# Nanobody design against a phage repressor protein from Sphingomonadales

Target sequence: MEPAAQRAVLEALMAEQGVSFAELSRVIGRNAAYLQQYVRRGSPRELAERDRALLARFFGVAEARLGGREAEGLAEIARLDVRASAGPGRMADDEAARRPGALSQALLRELGVRPAAASMIRVEGDSMEPTLSDGDEILVDRDRREVRGKGGIYVIRLDGALMVKRLRVALGGVEIVSDNPDWPVKVRALRDVEVIGRVAWLGRALL

Starting nanobody, numbered sequentially along the chain: DVQLQASGGGSVQAGGSLRLSCVASQNIFGSSSSGWYRQVPGSQRERVALISGSRIKYAGSVEGRFTISRDNAKNSIYLQMNNLKPEDSAVYYCRASALFSYWGQGTQVTVSS

Here is the predicted structure of the unmutated complex.
């Protein structure tokens, strides 16, 4: 962004809020003439990073509008719809109270996941060890519901319960695989398995 | 949709036995990590027994006295509790852990000295 364009944006924001140069200069901890000199005389030629950040925070705008480097945007990712989960003493209230996930939009584009089709959920149990561990956060792409021949990890509903499993195409249906070898592989007709979406990413705290 | 119903608790003298039952509304125990937990007021819930795939685990304090079993045809798990001690007094909860934890409502076990 050209320096003159940055100064014009600052002036427009000030006009919208009805704030003077002197007032705003004091808000960012500068002498009262500071922002007038910036806008009118181009001195300094560019805002210091600290000053830009404070101004952006004051106006509630991205720093990029004032000539800062564009921060990689975050997408808010809703938790998986817990109303599809049932049972007395259910953890649905706990899952519903969890904060939405936040992942970079660049990551979602790289994965090919639309934010609107994305869901986050926490893994419970050890059936997918060592691939997924208890407490992992997984990103579920609800647009990817087809089981491909190579397989993949999916969130499914089977016999009324939501679970995370590896699915593979097989003669007579689909293999339902827990990566933990303590669980037997099951083969079920594809019609018995409701595929909610494919797991595209996991986040794991290592501390 | 999945509901767990625990039963079989009650009062018993020390040295006695109880059998807890947990019935699921759906066939979940064959597809999930399942077990029994117990809680005394003011403490955290502790795992007592677990069936995870083909593996069975017990808390050290109950090993040799308690036996967990699963009957997939009846959509049930059980906890046979023998040689009960006063410190076994608690509310016992069954759990099936898939993507979510599904908990029973609890059944009170009280062991008199």
């Amino acid at each position: 962004m050209e320096p003159a364009a940055q100064r014009a944006v600052l002036e427009a924001l000030m006009a919208e809020q009805g704030v003077s140069f002197a007032e705003l200069s004091r808000v960012i901890g500068r002498n009262a003439a500071y922002l007038q000199q910036y806008v009118r005389r181009g001195s300094p030629r560019e805002l210091a990073e600290r000053d830009r950040a404070l101004l952006a925070r004051f106006f509630g705008v991205a720093e990029a509008r004032l000539g800062g480097r564009e921060a990689e945007g975050l997408a808010e990712i809703a938790r998986l719809d817990v109303r599809a989960s049932a049972g007395p003493g259910r953890m649905a209230d706990d899952e519903a109270a969890r904060r939405p996930g936040a992942l970079s939009q660049a990551l979602l584009r790289e994965l090919g996941v639309r934010p609107a089709a994305a869901s986050m959920i926490r893994v419970e149990g050890d059936s997918m060890e060592p691939t997924l561990s208890d407490g992992d956060e997984i990103l579920v792409d609800r647009d990817r519901r087809e089981v491909r021949g190579k397989g993949g990890i999916y969130v499914i509903r089977l016999d009324g319960a939501l679970m995370v499993k590896r699915l593979r195409v097989a003669l007579g249906g689909v293999e339902i695989v827990s990566d933990n070898p303590d669980w037997p592989v099951k083969v079920r007709a594809l019609r018995d398995v409701e595929v909610i979406g494919r797991v595209a990413w996991l986040g794991r705290a290592l501390l | 949709d999945v509901q767990l119903q625990a039963s079989g608790g009650g009062s018993v003298q020390a040295g006695g036995s109880l059998r807890l039952s947990c019935v699921a509304s759906q066939n979940i125990f064959g597809s999930s990590s399942s077990g029994w937990y117990r809680q005394v007021p003011g403490s955290q819930r502790e795992r007592v027994a677990l069936i995870s795939g083909s593996r069975i685990k017990y808390a050290g304090s109950v090993e040799g006295r308690f036996t967990i079993s699963r009957d997939n045809a009846k959509n049930s798990i059980y906890l046979q509790m023998n040689n009960l001690k006063p410190e076994d007094s608690a509310v016992y909860y069954c759990r099936a852990s898939a993507l979510f934890s599904y908990w029973g409502q609890g059944t009170q076990v009280t062991v008199s000295s």

All structures and outcomes here are computed predictions, and real binding may differ.

## The CDR3 centre and its CDR2 flank

The first variant was R55Y+L99M. Binder Arg55 formed salt bridges with target Asp126 and Asp182, while binder Leu99 lay against target Ile121, Val155 and Leu162 through Val164. The modelled interaction got weaker, and the nanobody could not be placed reliably. Losing the charge pairing or reshaping the hydrophobic contact could have been responsible.

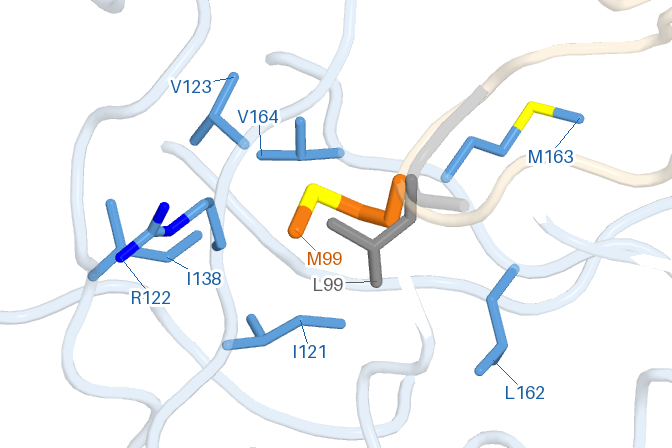
L99M near target Ile121, Leu162 and Val164, with the old side chain gray, the new one orange and target residues blue. Only one of the repeated predictions is pictured each time, with dashes for its possible hydrogen bonds; the description keeps to bonds found in a majority of the models.

L99Y+S101K changed the same leucine along with binder Ser101, which hydrogen-bonded to target Glu124. This also weakened the modelled interaction and left the pose uncertain. Lysine could in principle pair with glutamate, but any such benefit may have been outweighed by crowding from the larger side chains.

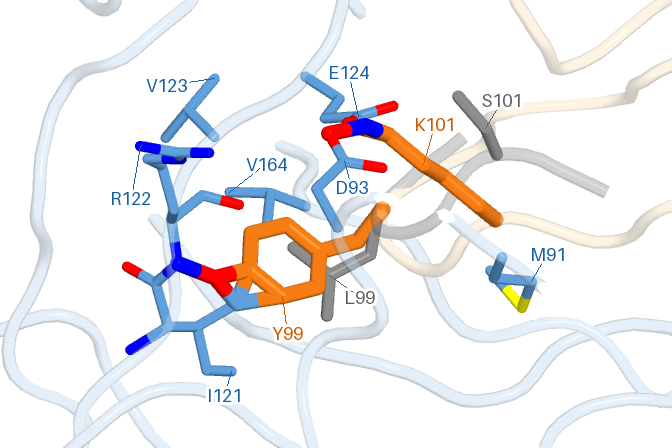
L99Y+S101K with target Ile121, Glu124 and Val164.

## CDR1 beside target Lys186

G30D replaced a binder glycine whose backbone hydrogen-bonded to target Lys186. The modelled interaction became much stronger, and this variant became the running best. Asp30 formed a salt bridge with the lysine, a likely source of the gain. Other contacts shifted too: the backbone of binder Ser31 bonded to target Lys165, binder Ser97 reached the backbone of target Glu124, and binder Leu99 lost its backbone bond to target Leu162.

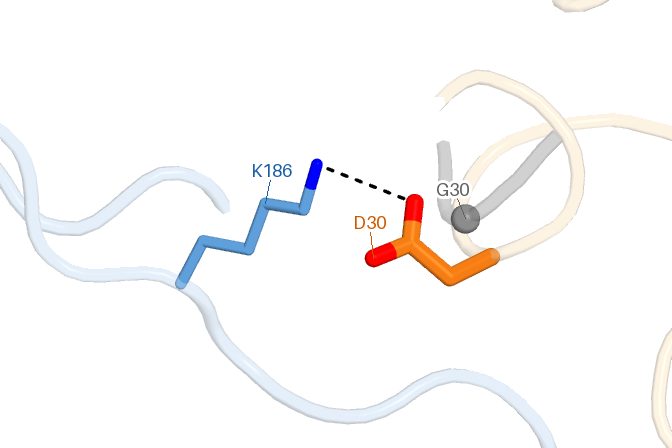
G30D beside target Lys186.

## CDR3 and the neighbouring loops

With Asp30 carried forward, F100Y+S101T altered binder Phe100, which rested on target Val82 and Leu162, and Ser101, the partner of target Glu124. The modelled interaction was far weaker, with no dependable pose. Both substitutions are chemically modest, adding a hydroxyl and a methyl group respectively, and the variant did not separate their effects.

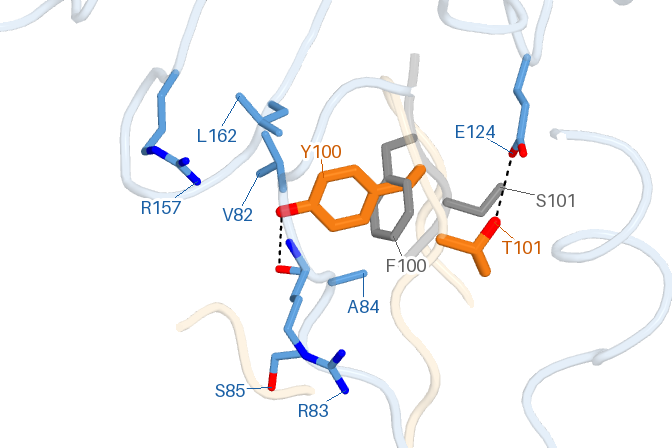
F100Y+S101T with target Val82, Glu124 and Leu162.

Next came S52E+Y102N. Binder Ser52 hydrogen-bonded to target Asp126 and touched Trp183, while binder Tyr102 contacted target Ser85 and Ala161 and bonded to the Leu162 backbone. The modelled interaction weakened sharply, and no clear arrangement emerged. Glutamate may have been repelled by the target aspartate, and asparagine lacks the reach and packing surface of tyrosine.

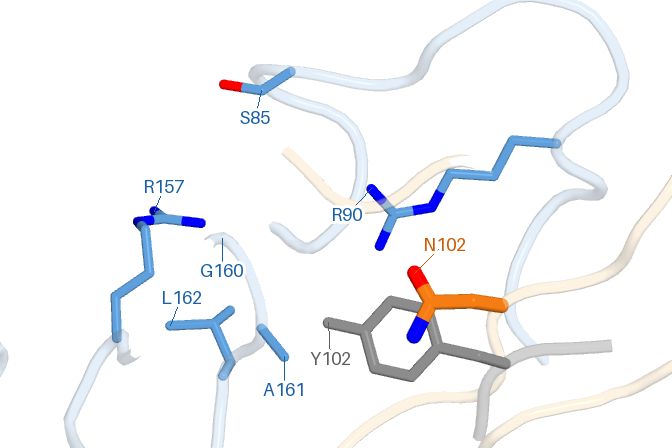
Y102N near target Ser85, Ala161 and Leu162.

D30F+L99I changed the binder's salt-bridge partner for target Lys186, along with the leucine, which now also touched target Val123 and shared a backbone bond with Glu124. The result was a much weaker modelled interaction. Binder Phe30 lay against target Pro184 and Lys186 but could offer no charge. Ile99 kept most of the hydrophobic contacts, though it lost target Val123 and bonded to the backbone of Leu162 instead of Glu124. Either the missing salt bridge or this shift could explain the decline.

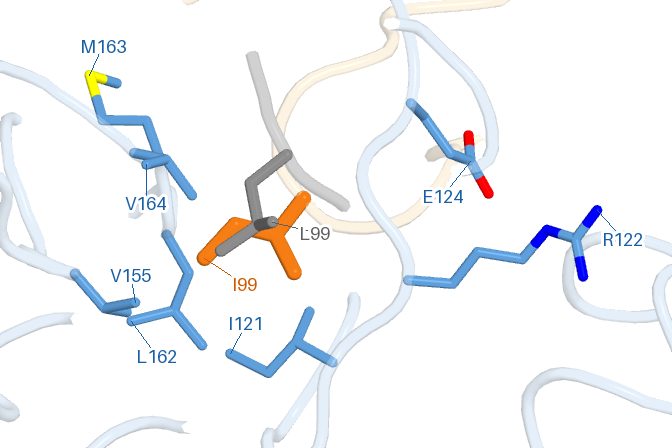
L99I among target Ile121, Val155, Leu162 and Val164.

L99Y was then tested alone, at the binder position surrounded by target Ile121, Val123, Val155 and Leu162 through Val164. The modelled interaction got far weaker, and the pose became unreliable. Here the loss belonged to one substitution, suggesting that a long, rigid ring with a polar tip fitted poorly where leucine had sat.

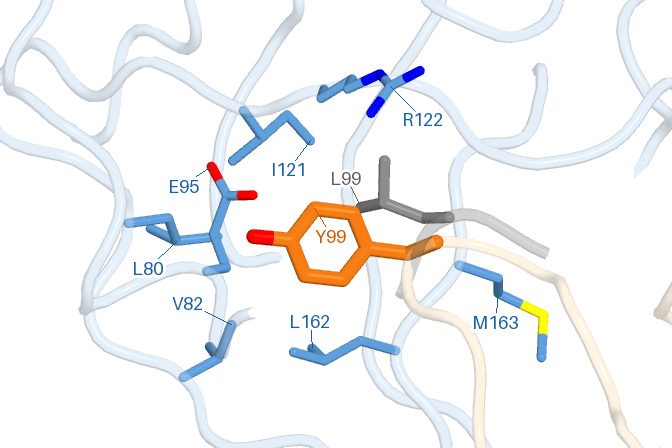
L99Y near target Ile121, Leu162 and Met163.

## The edge at target Asp159 and the CDR3 aromatics

Q26D replaced binder Gln26, which lay against target Asp159. This single substitution greatly weakened the modelled interaction, leaving no well-defined complex. Repulsion between neighbouring carboxylates is a plausible cause. An added aspartate had helped beside a target lysine, so the local partner appeared to matter more than the binder's overall charge.

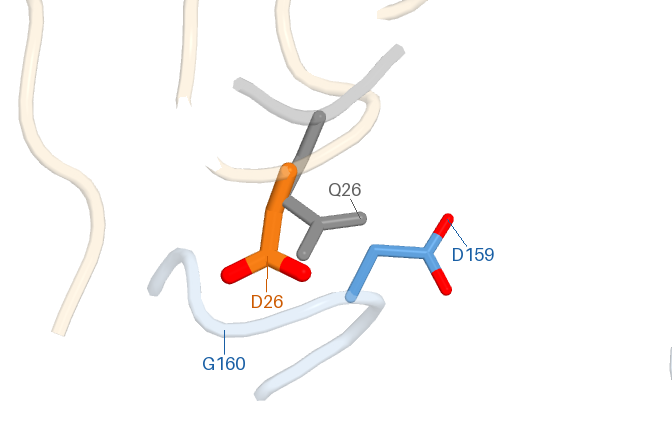
Q26D beside target Asp159 and Gly160.

L99I+Y102I substituted the leucine in the target's hydrophobic patch and the tyrosine that bonded to the target Leu162 backbone. Again the modelled interaction was much weaker and the placement uncertain. Isoleucine branches close to the backbone, which may be awkward at binder position 99, and it has no hydroxyl to replace that of Tyr102.

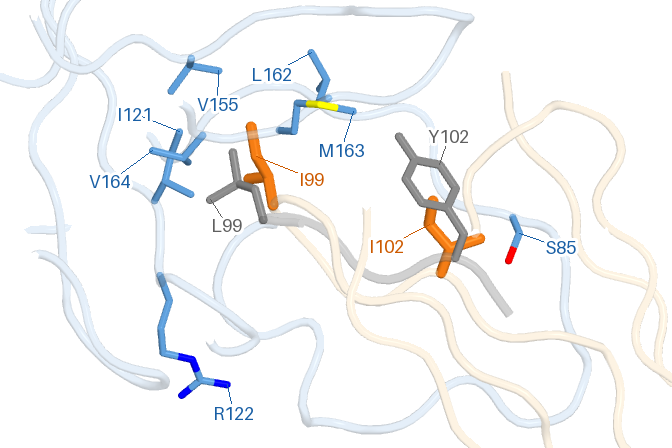
L99I+Y102I with target Ser85, Ile121, Val155 and Leu162.

Q26R+F100Y revisited the binder glutamine beside target Asp159 and the phenylalanine on target Val82 and Leu162. The modelled interaction got stronger, and both substitutions joined the running best. Binder Tyr100 kept the ring's contacts and added a hydrogen bond to target Asp93, while binder Val2 gained a backbone bond to target Gly160. Arg26 still touched target Asp159 without forming a salt bridge, although its charge may have suited that neighbour. Neither substitution could be credited alone, but tyrosine was evidently acceptable in this context, casting some suspicion on the earlier S101T.

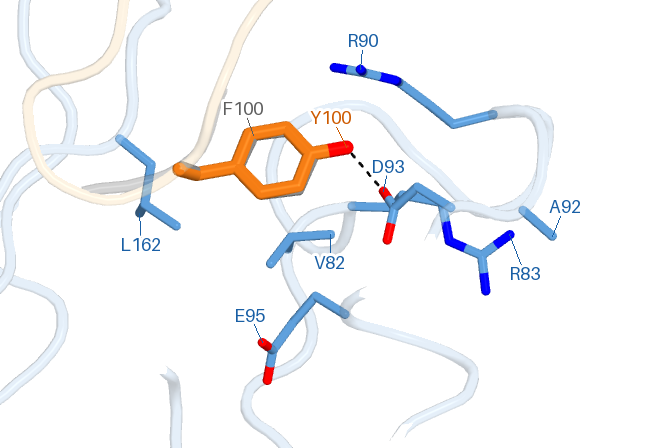
F100Y near target Val82, Asp93 and Leu162.

Y100Q+Y102W changed both of these CDR3 tyrosines, the first touching target Val82, Asp93 and Leu162, the second touching target Ala161 and the Leu162 backbone. A large weakening of the modelled interaction followed. Binder Gln100 only grazed target Arg157 and Leu162, and Trp102 stayed on target Ala161 without the hydrogen bond. Reduced packing at one position and a missing hydroxyl at the other may both have contributed.

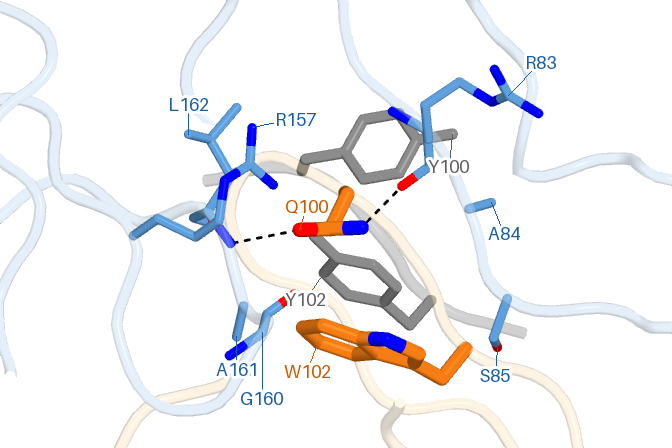
Y100Q+Y102W with target Arg157, Ala161 and Leu162.

## CDR1 and CDR2 around target Lys165 and Trp183

S31E+Y100Q paired the same Tyr100 substitution with a change at binder Ser31, which touched target Met163 and hydrogen-bonded to Lys165 and Lys186. The modelled interaction came out far weaker. Binder Glu31 did form salt bridges with both lysines, but Gln100, while touching target Val82 and bonding to the Arg83 backbone, lost Asp93 and Leu162. The new charge pairs apparently could not offset the loss of the ring, though glutamate may have carried a cost of its own.

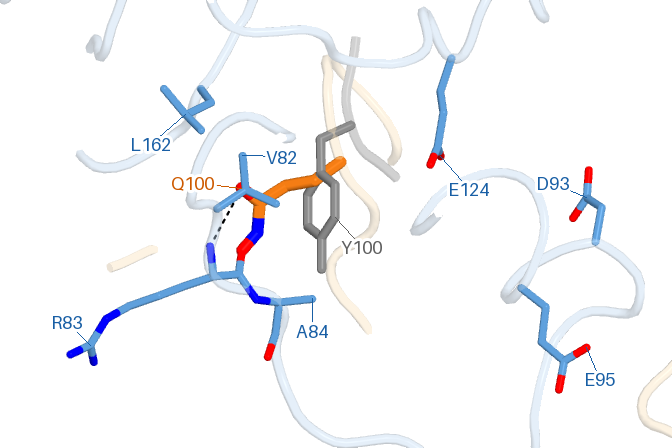
Y100Q near target Val82, Arg83, Asp93 and Leu162.

S31F+G53W changed that serine again, together with binder Gly53, which had only slight contact with target Asp182 and Trp183. This strengthened the modelled interaction, and the pair was carried forward in the running best. Binder Phe31 spread across target Leu158, Met163, Lys165, Ile176 and Lys186, keeping its backbone bond to Lys165. Trp53 covered target Asp182, Trp183 and Pro184, with a backbone bond to Asp182. Binder Ser33 also gained hydrogen bonds to target Asp126, while Tyr100 lost its bond to target Asp93. The rings probably buried surface that the small residues had left open, but their separate contributions were unknown.

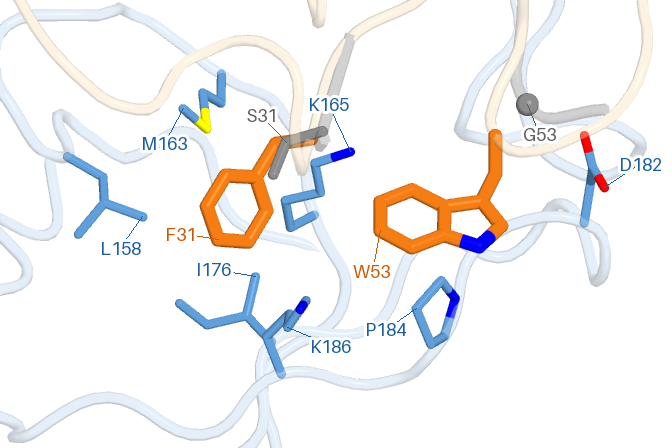
S31F+G53W with target Leu158, Met163, Ile176, Asp182 and Pro184.

## The acidic flank and the CDR3 core

S52K+L99I replaced the binder serine that contacted target Asp126 and Trp183, and the leucine in the hydrophobic patch. The modelled interaction got much weaker, with no reliable pose. Lysine complements aspartate in charge but may have been too long for this spot. Because isoleucine had appeared only in weaker variants, the lysine could not be singled out.

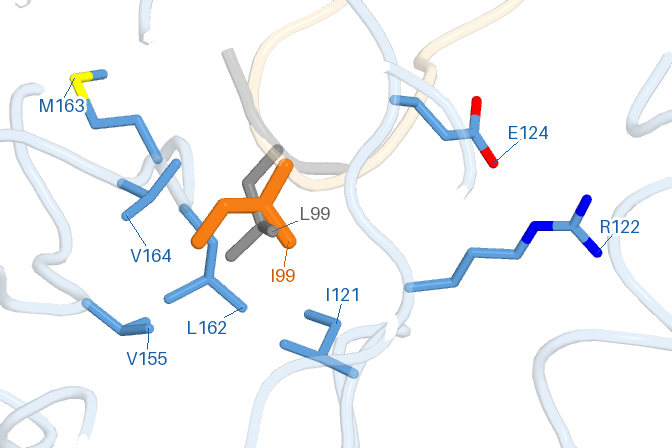
L99I with target Ile121, Glu124, Val155 and Leu162.

In R55G+Y100W, the starting contacts were those of binder Arg55 with target Asp182, by now packing and a backbone bond, and of binder Tyr100 with target Val82, Ala86, Arg90, Glu95 and Leu162. The modelled interaction weakened greatly. Binder Gly55 made no lasting contact, and Trp100 touched only target Ser85. Binder Asp30 and Phe31 also lost contact with target Lys186 and Lys165 respectively, suggesting a wider shift, perhaps because the larger ring did not fit.

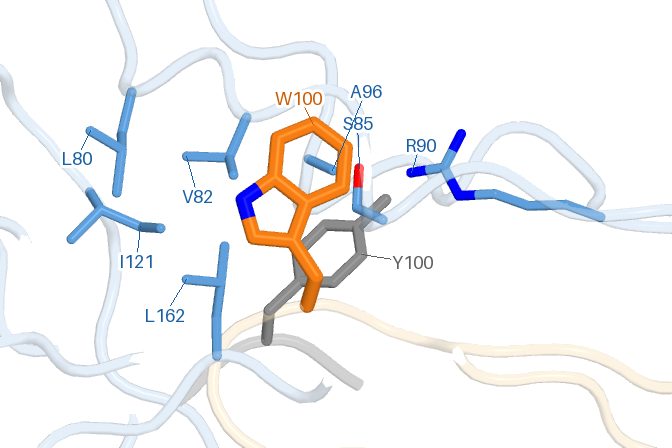
Y100W near target Val82, Ser85, Arg90 and Leu162.

D30L+Y100S changed binder Asp30, which now lay against target Lys186 without a clear salt bridge, and the same broadly packed tyrosine. The modelled interaction was far weaker, and the complex was poorly defined. Leucine removed a negative charge near a lysine and serine removed the aromatic surface, so either could have been costly.

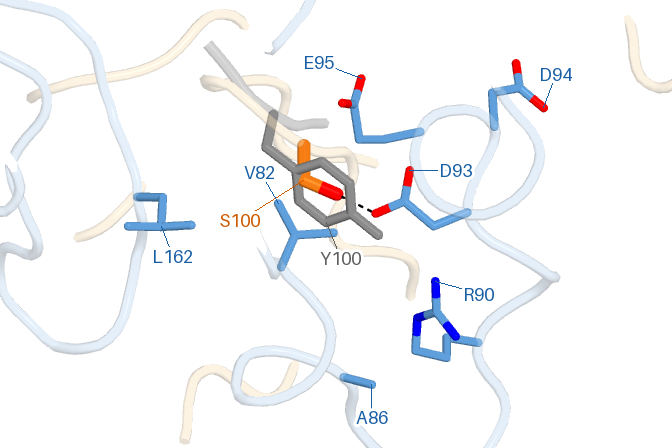
Y100S near target Val82, Ala86, Arg90, Glu95 and Leu162.

A98Y+Y102M altered binder Ala98, which touched target Met163 and shared a backbone bond with Val164, and Tyr102, still on target Ala161 and bonded to the Leu162 backbone. The modelled interaction became much weaker, without a trustworthy pose. A tyrosine may have crowded the close backbone approach at position 98, while methionine could not reproduce the Tyr102 hydroxyl bond.

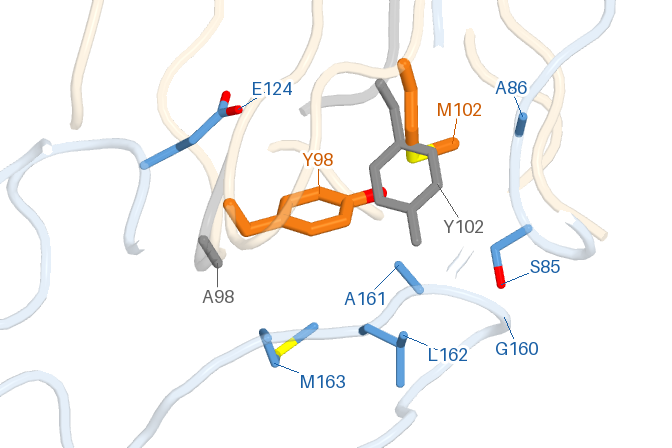
A98Y+Y102M with target Glu124, Ala161, Leu162 and Met163.

## The whole interface

The best design overall combined Q26R+G30D+S31F+G53W+F100Y. Its modelled interaction was much stronger than that of the starting nanobody, and its interface was predicted with confidence.

Final sequence: DVQLQASGGGSVQAGGSLRLSCVASRNIFDFSSSGWYRQVPGSQRERVALISWSRIKYAGSVEGRFTISRDNAKNSIYLQMNNLKPEDSAVYYCRASALYSYWGQGTQVTVSS

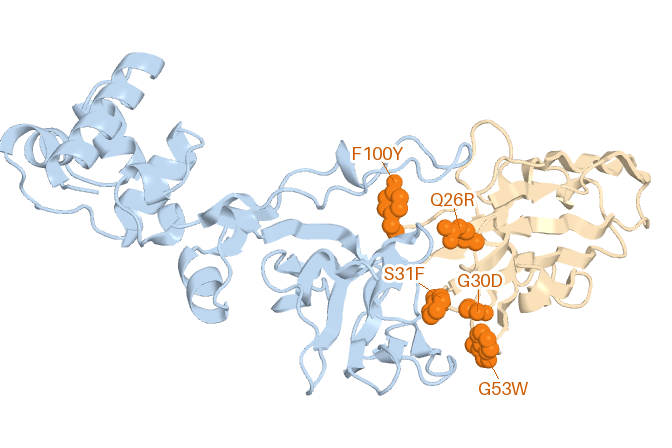
The final complex, with the target pale blue, the binder pale orange and side chains that differ from the start as orange spheres.

The predictions favored a CDR3 anchored by binder Leu99 on the target's hydrophobic strands around Ile121, Val155 and Leu162 through Val164. Around it, they favored a small Ala98, a tyrosine or phenylalanine at 100, Ser101 facing target Glu124, and Tyr102 bonded to the target Leu162 backbone. Binder Arg95, never varied, kept a salt bridge with target Glu124.

On the flanks, the predictions favored an acidic binder residue at 30 near target Lys186 and, as a pair, aromatics at 31 and 53 covering target Met163, Ile176, Trp183 and Pro184. Binder Ser52 and Arg55 remained beside target Asp126 and Asp182, and glutamine or arginine was accepted at 26.

The clearest substitutions to avoid were Q26D and L99Y, each predicted to weaken binding greatly on its own. Other replacements at binder positions 99 and 102, charged residues at 52, and glutamine, serine or tryptophan at 100 also appeared only in variants with weaker modelled interactions, though always alongside a second substitution.